The target was a bacterial YdhG-like domain-containing protein.

Target sequence: MKESAYKEVQVFIEKLGNTDSVKHQIIEASRRLVFENYPNAAERMMYGGILFSLEEDFGGVFAYKNHVSFEFSIGYQFNDPEKLLEGNGKYRRHVKIRCLDEVKTKKLDFFVKQAQMDDQ

Starting nanobody (VHH) sequence, with each chain numbered sequentially: EVKLVESGGGLVQPGGSLRLSCAASGFTYPFDLDGWYRQTPGKQRDLVADIFSGGRTIYGDSVKGRFTISRDNTKNTVYLQMNSLKPEDTAVYYCAREVRIGPGTEKYWGQGTQVTVSS

Computed backbone of the complex, before any changes:
Amino acid sequence: MKESAYKEVQVFIEKLGNTDSVKHQIIEASRRLVFENYPNAAERMMYGGILFSLEEDFGGVFAYKNHVSFEFSIGYQFNDPEKLLEGNGKYRRHVKIRCLDEVKTKKLDFFVKQAQMDDQ
Amino acid sequence: EVKLVESGGGLVQPGGSLRLSCAASGFTYPFDLDGWYRQTPGKQRDLVADIFSGGRTIYGDSVKGRFTISRDNTKNTVYLQMNSLKPEDTAVYYCAREVRIGPGTEKYWGQGTQVTVSS
């Protein structure tokens, strides 16, 4: 698993790996999906989680007490035929991921691929 | 004490222009989203324009191409440039800021500034 080029992100990941193996696995799987789809994406610590960007912030992954959330800045525009996205805000949507298997069953890669689609 | 203060409203003829300003002060959390909304009596507040902290903008359909939202981070001020004004743009215009606090968000509103488009 590739280290982050950003010290604050790497410190967060290492701390999580020592304290919560399941959330660590979910966050690392989420990071892998982001960088496989967007190799030039940047990441930084913001709002207590990891925020991802290209020209603009497009999403982030956040470890909460009972789950990991992956949030999408413009998730309201996404194709979501199975209604897997949660959130009642104007623009932001998220998926709650409670175990590593849910990275696949909640279709995280499907939504990550849509993160740079501004005019849908 | 957090504060959003709108200015720049007024009376203008159809086809004219106005520039609204919203000065933000007292915020201790990073903001997520600034925006302009408008309201006529008896109706809900309608989105006019939003600007994300990273600079992405979204406009209401009725103002696309005529209105431009922008922000000056050094002045902590958001602007709404309104061109080609029409009588239906008459409303009270409100500035709003959303800040993220942990997993949730809080939304703050200014007191509003009246824009009247009339001959």

All structures and changes in binding were computed predictions, not measurements.

## Variant 1: Gly54→His

The starting nanobody served as the first parent sequence. Gly54→His replaced a CDR2 glycine that only grazed target Glu56. With this substitution, the binder was predicted to bind less avidly, and the parent sequence was kept. The variant could not be placed reliably on the target, so its contacts offered no explanation.

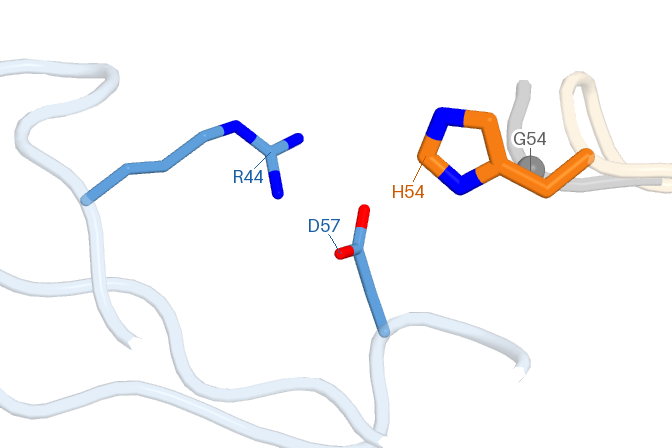
Gly54→His, with the old residue in gray, the new side chain in orange and target Arg44 and Asp57 in blue. Dashes in these pictures mark polar contacts in a single prediction; only those that persist from model to model count as bonds in the text.

## Variant 2: Gly55→Lys

Gly55→Lys changed the next CDR2 glycine, also in marginal contact with target Glu56. Bearing this substitution, the binder was modelled as binding more strongly, and it became the parent sequence. The backbone of Lys55 hydrogen-bonded to target Glu56, and binder Arg100 gained packing against target Phe62. A positive charge near an acidic target loop may also have helped, although Lys55 formed no salt bridge.

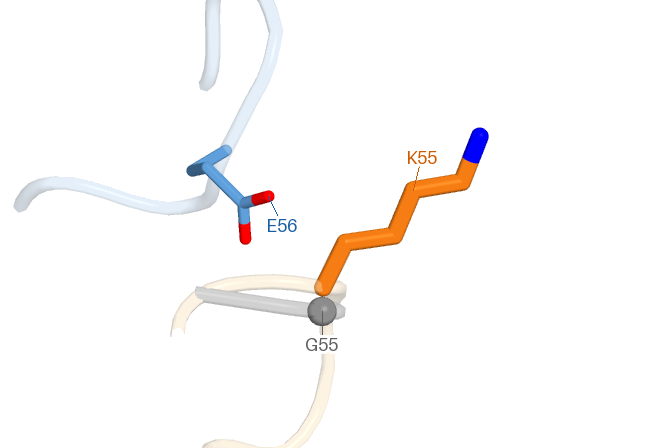
Gly55→Lys beside target Glu56.

## Variant 3: Arg56→Trp

The binder was changed by Arg56→Trp in CDR2, where the arginine lay against target Glu56 and Ile74 and hydrogen-bonded to Glu56 through its backbone. What followed for predicted binding was a large impairment, and Arg56 stayed. No dependable binding arrangement emerged. A rigid, uncharged ring probably suited this acidic loop less well than a flexible, positive side chain.

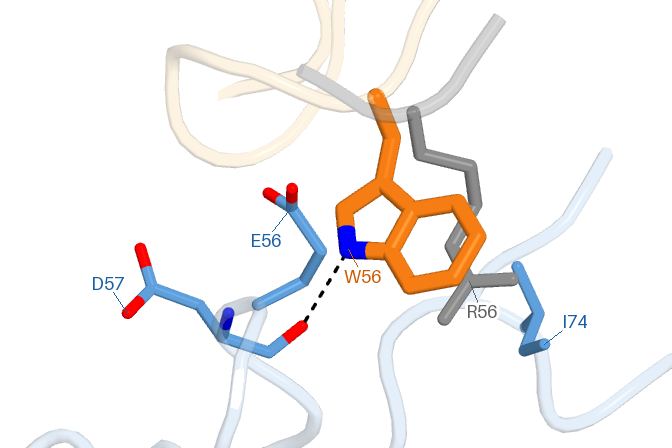
Arg56→Trp with target Glu56, Asp57 and Ile74.

## Variant 4: Tyr29→Phe

Tyr29→Phe removed the hydroxyl from a CDR1 residue that had no consistent contact with the target. With phenylalanine installed, the nanobody was expected to be a roughly equivalent binder, and the substitution was not carried forward. Phe29 made no lasting contact either, which suggested that the hydroxyl mattered little to the interface.

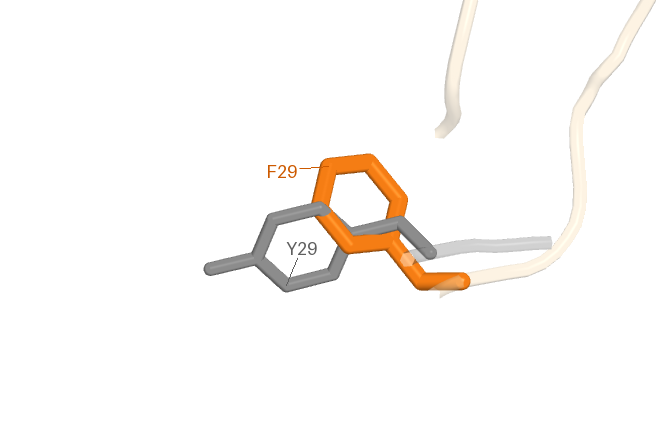
Tyr29→Phe, with the old binder laid onto the new pose and no target residue near enough to draw.

## Variant 5: Asp50→Trp

Asp50→Trp replaced a CDR2 aspartate that formed a salt bridge with target Lys90 and both hydrogen-bonded to and rested against target Tyr91. With tryptophan there, the binder was predicted to bind less avidly, so Asp50 was retained. The nanobody adopted a different pose, with Trp50 against target Asn37 and Lys113. Losing the charge pair while adding bulk probably disfavored the original arrangement.

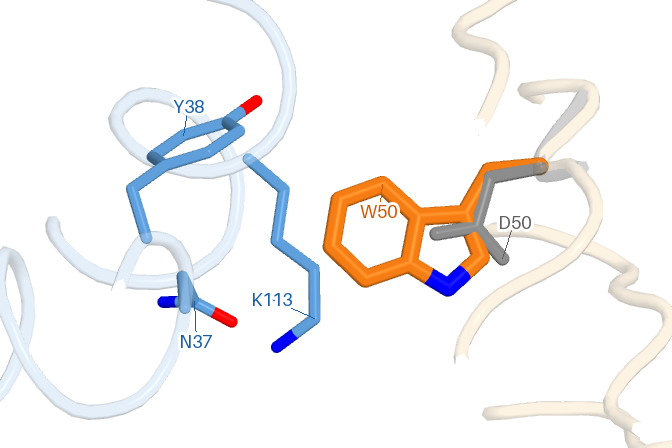
Asp50→Trp with target Asn37, Tyr38 and Lys113, the old binder superimposed on the new pose.

## Variant 6: Asp50→Ile

Asp50→Ile put a branched hydrocarbon in place of the same aspartate, the partner of target Lys90 and Tyr91. Carrying it, the binder bound far less strongly in the predictions, and the parent sequence stood. The model gave no convincing complex. Isoleucine is much smaller than tryptophan, so the missing salt bridge and hydrogen bond seemed a likelier common cause than bulk alone.

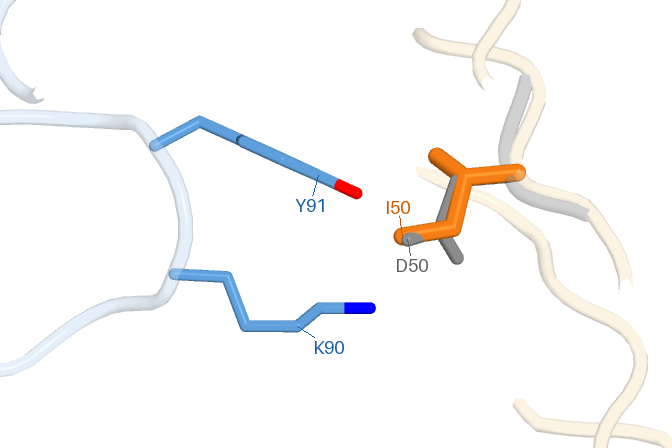
Asp50→Ile with target Lys90 and Tyr91, the variant laid onto the earlier design's pose.

## Variant 7: Lys107→Met

The binder was altered by Lys107→Met, removing a CDR3 positive charge that sat close to the like charge of target Lys90. The computed result was essentially no net effect on binding, and Lys107 was kept. Met107 had no persistent target contact. Elsewhere, binder Asp32 gained a hydrogen bond to target Tyr47, while binder Arg100 lost its packing against target Phe62. Either the repulsion was minor or these changes offset one another.

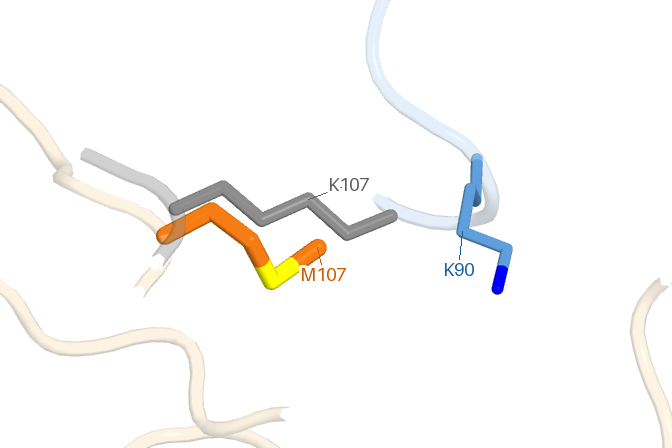
Lys107→Met near target Lys90.

## Variant 8: Arg100→Ser

Arg100→Ser shortened a CDR3 residue that formed a salt bridge with target Glu71 and a hydrogen bond to target Tyr64. The arginine also lay against target Tyr47, Phe62 and Arg92, despite sharing a charge with the last. With serine installed, the nanobody was predicted to be a far inferior binder and was set aside. Its position on the target was uncertain. Serine presumably had neither the reach for the aromatic residues nor the charge to pair with Glu71.

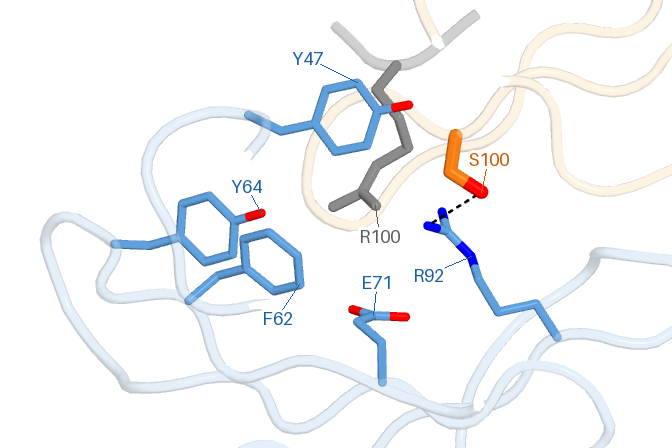
Arg100→Ser among target Tyr47, Phe62, Tyr64, Glu71 and Arg92.

## Variant 9: Arg56→Met

Arg56→Met placed a flexible, neutral side chain where arginine had contacted target Glu56 and Ile74. With this change, the binder was expected to bind less avidly, and the parent sequence was unchanged. Met56 preserved the backbone hydrogen bond to Glu56 and the packing against both residues, though binder Arg100 lost contact with target Phe62. The drop was smaller than with tryptophan, suggesting that a flexible chain supplied the fit and that arginine's charge added something further.

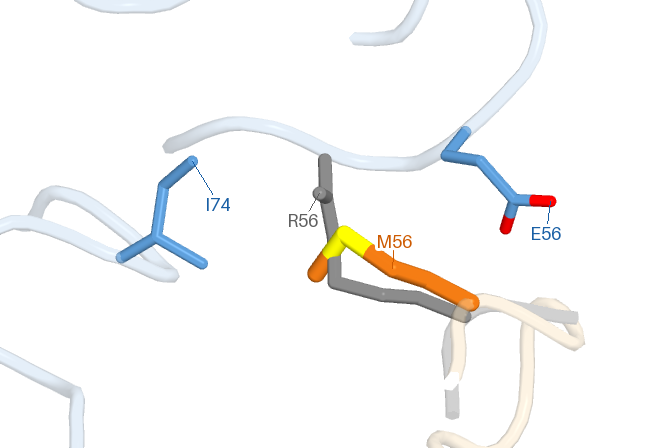
Arg56→Met with target Glu56 and Ile74.

## Variant 10: Arg100→Trp

Arg100→Trp put a large aromatic ring where arginine had paired with target Glu71 and touched target Tyr47, Phe62, Tyr64 and Arg92. Bearing this substitution, the binder was modelled as binding less strongly, and Arg100 remained. No well-defined complex was obtained. Tryptophan cost less than serine, perhaps because its size suited the aromatic surroundings, but it could not supply the salt bridge.

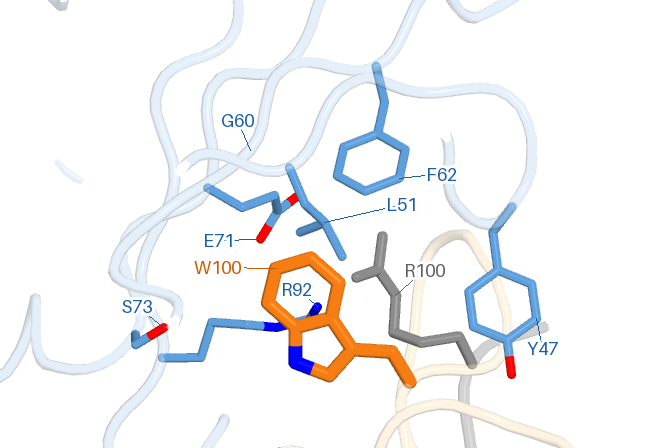
Arg100→Trp with target residues including Tyr47, Phe62, Glu71 and Arg92.

## Variant 11: Arg100→His

The binder was changed by Arg100→His, again at the arginine that engaged target Glu71 and the nearby aromatic residues. The predicted consequence was a severe impairment of binding, and the variant was dropped. It had no reliable placement on the target. Histidine is shorter than arginine and mostly uncharged at neutral pH, so this result also pointed to a need for both length and positive charge.

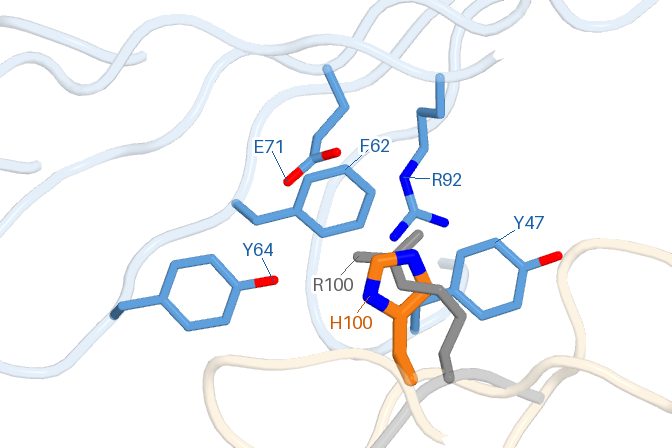
Arg100→His with target Tyr47, Phe62, Tyr64, Glu71 and Arg92.

## Variant 12: Asp50→Thr

Asp50→Thr exchanged the aspartate that held target Lys90 and Tyr91 for a neutral polar residue of similar size. With threonine installed, the nanobody was computed to be a much poorer binder, and Asp50 was kept. The binding geometry was left unresolved. A small side chain with a hydroxyl was apparently insufficient, which implicated the carboxylate and its pairing with Lys90.

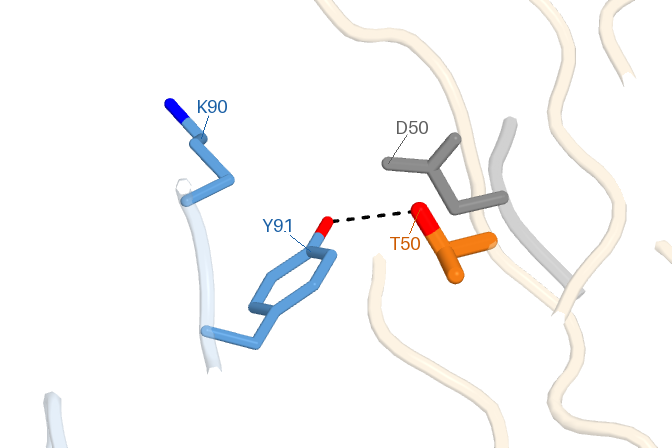
Asp50→Thr beside target Lys90 and Tyr91.

## Variant 13: Pro103→Glu

Pro103→Glu replaced a CDR3 proline that rested against target Tyr64. With glutamate there, the binder was predicted to bind far more avidly, and this variant, which also carried Lys55, became the parent sequence.

Glu103 kept the contact with target Tyr64 and extended across the target's strands, lying against Ser69, His94 and Lys96. It hydrogen-bonded to target His67 and Ser69 and formed a salt bridge with Lys96. The backbone of binder Gly104 also gained a hydrogen bond to target Arg92. The gain probably came from bringing a carboxylate into a polar, positively charged patch that proline could not engage.

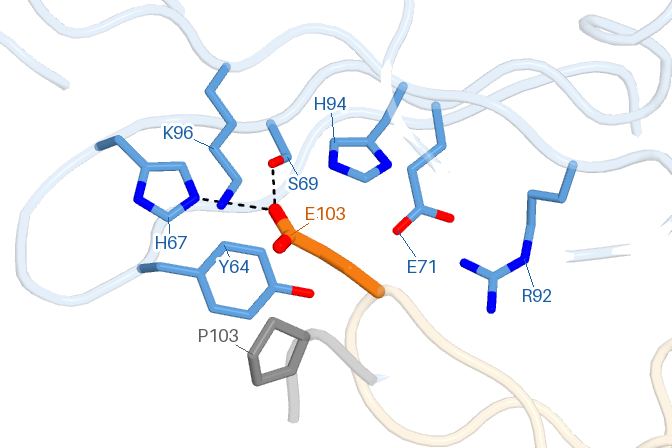
Pro103→Glu with target residues including Tyr64, His67, Ser69, His94 and Lys96.

## Variant 14: Glu103→Gly

Glu103→Gly removed the side chain that now contacted target Tyr64, His67, Ser69, His94 and Lys96. Bearing glycine, the binder was expected to bind far less strongly, so Glu103 stayed. Gly103 made no sustained target contact, and new packing between binder Phe52 and target Ser73 did not compensate. This suggested that the earlier benefit came from glutamate itself, beyond any release of proline's constraint on the loop.

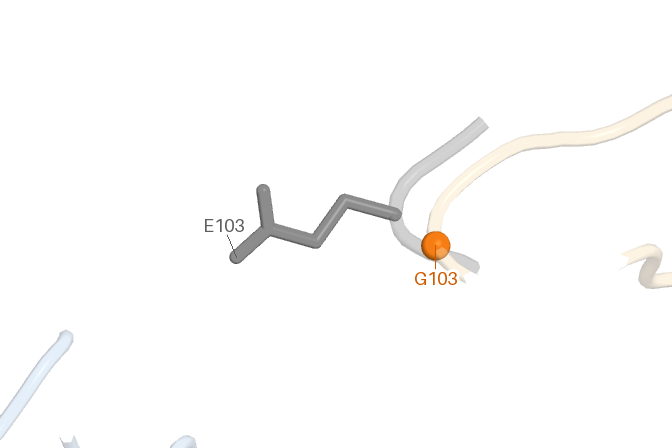
Glu103→Gly, with the old binder superimposed on the new pose and no target residue close enough to show.

## Variant 15: Arg56→Phe

The binder was modified by Arg56→Phe, at the CDR2 arginine lying against target Glu56 and Ile74. What followed in the predictions was a large loss of binding, and the parent sequence was retained. No trustworthy pose was found. As with tryptophan, a neutral aromatic ring seemed a poor match for this site, even with Glu103 present in CDR3.

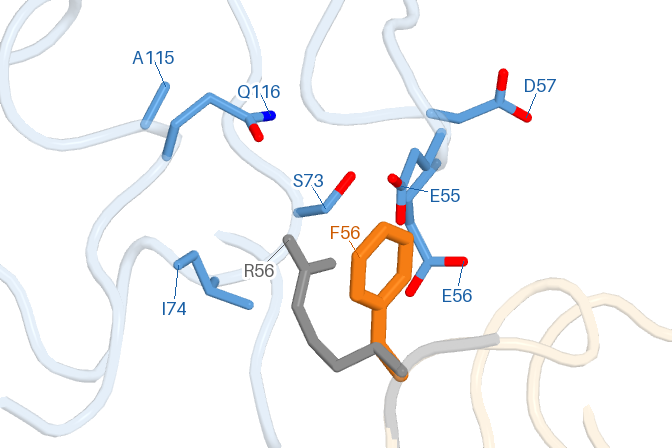
Arg56→Phe laid onto the earlier design's pose, with target residues including Glu56, Asp57, Ser73 and Ile74.

## Variant 16: Gly102→Pro

Gly102→Pro changed a CDR3 glycine that lightly brushed target Tyr64, Glu71 and Arg92. With proline installed, the nanobody was predicted to be an inferior binder, and Gly102 was kept. Pro102 sat against Tyr64 but no longer touched the other residues. Proline restricts the backbone and lacks an amide hydrogen, and either feature may have disturbed the loop between binder Arg100 and Glu103.

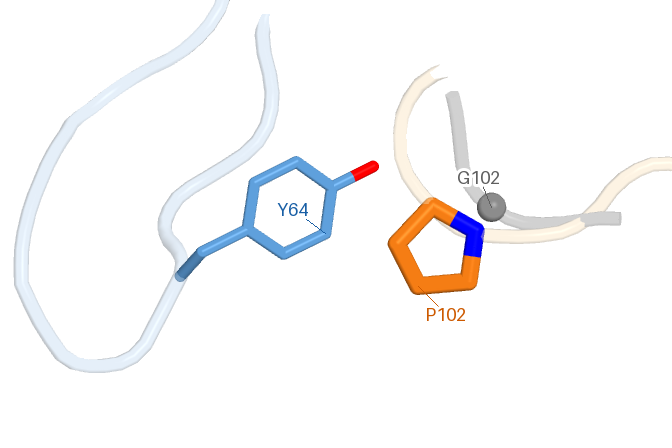
Gly102→Pro beside target Tyr64.

## Variant 17: Asp50→Trp

Asp50→Trp was tried again, now in the parent sequence containing Glu103, where the aspartate still engaged target Lys90 and Tyr91. With this substitution, the binder was computed to bind far less avidly, and it was not carried forward. This time no credible pose emerged. The added CDR3 contacts apparently could not make up for losing the aspartate in CDR2.

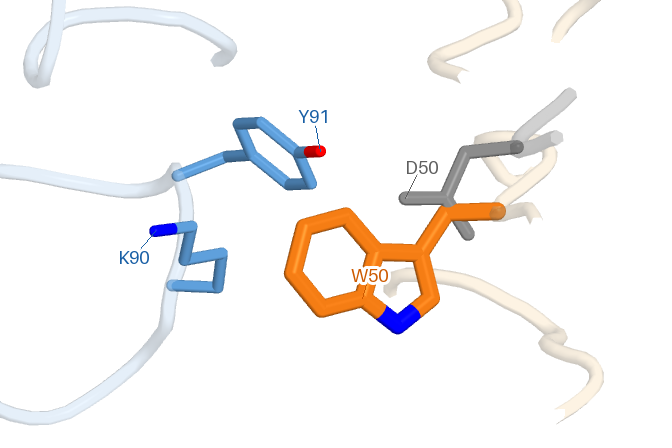
Asp50→Trp with target Lys90 and Tyr91.

## Variant 18: Gly104→Glu

Gly104→Glu added a side chain to a CDR3 residue whose backbone hydrogen-bonded to target Arg92. Bearing this substitution, the binder was predicted to bind more strongly, and it became the parent sequence. Glu104 kept that bond, settled against target Asn88 and hydrogen-bonded to its backbone. Binder Glu98 gained packing against target Gly89, and binder Thr105 gained a hydrogen bond to Asn88. Glu104 formed no salt bridge, so closer engagement of this target loop was the likely benefit.

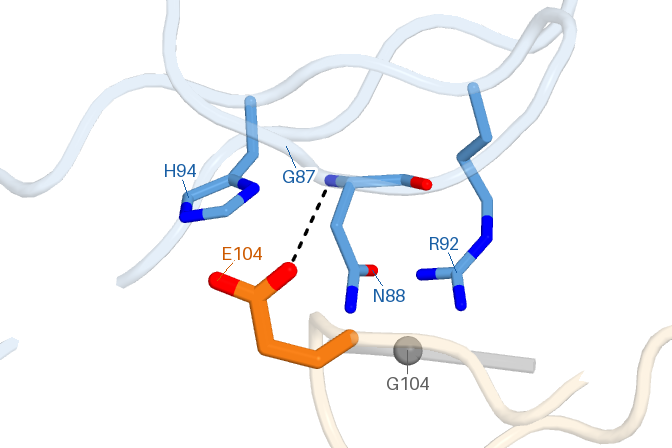
Gly104→Glu with target Gly87, Asn88, Arg92 and His94.

## Final design

The best design in the series carried Gly55→Lys/Pro103→Glu/Gly104→Glu. It was predicted to bind far better than the starting nanobody, and its interface was modelled with confidence.

Final sequence: EVKLVESGGGLVQPGGSLRLSCAASGFTYPFDLDGWYRQTPGKQRDLVADIFSGKRTIYGDSVKGRFTISRDNTKNTVYLQMNSLKPEDTAVYYCAREVRIGEETEKYWGQGTQVTVSS

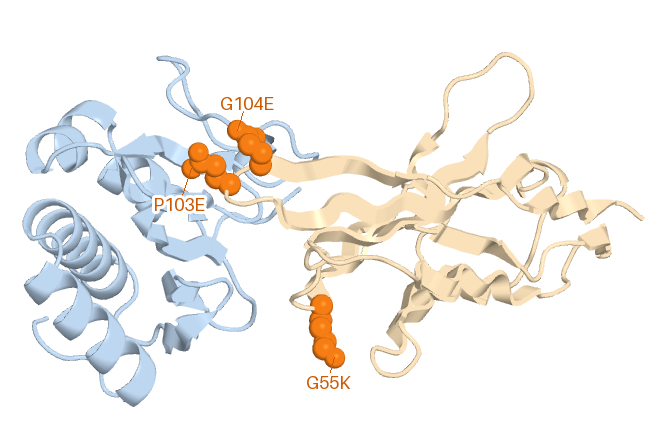
The whole final complex, with the target in pale blue, the binder in pale orange and the side chains that differ from the start as orange spheres.

## What the predictions favored

The predictions favored charged binder residues matched to particular target partners. Position 50 called for aspartate, facing target Lys90 and Tyr91. Position 56 did best with arginine, which in the final model formed a salt bridge with target Glu56 and lay against Ile74. Position 100 also preferred arginine, paired with target Glu71 beside Tyr47. At position 103, glutamate reached target His67, Ser69 and Lys96 and gave the largest predicted gain.

Lysine at binder position 55 and glutamate at 104 brought further modelled gains. Binder Asp32 paired with target Arg92, and binder Leu33, Tyr37, Phe52 and Ile58 gathered around target Lys90 and Tyr91, but these positions were never varied.

The predictions argued against neutral replacements for binder Asp50, Arg56 or Arg100, including aromatic rings at any of them, and against proline at 102 or glycine at 103. Tyr29→Phe and Lys107→Met made little computed difference. Overall, they favored keeping the charge pairs intact while extending the polar contacts of CDR3.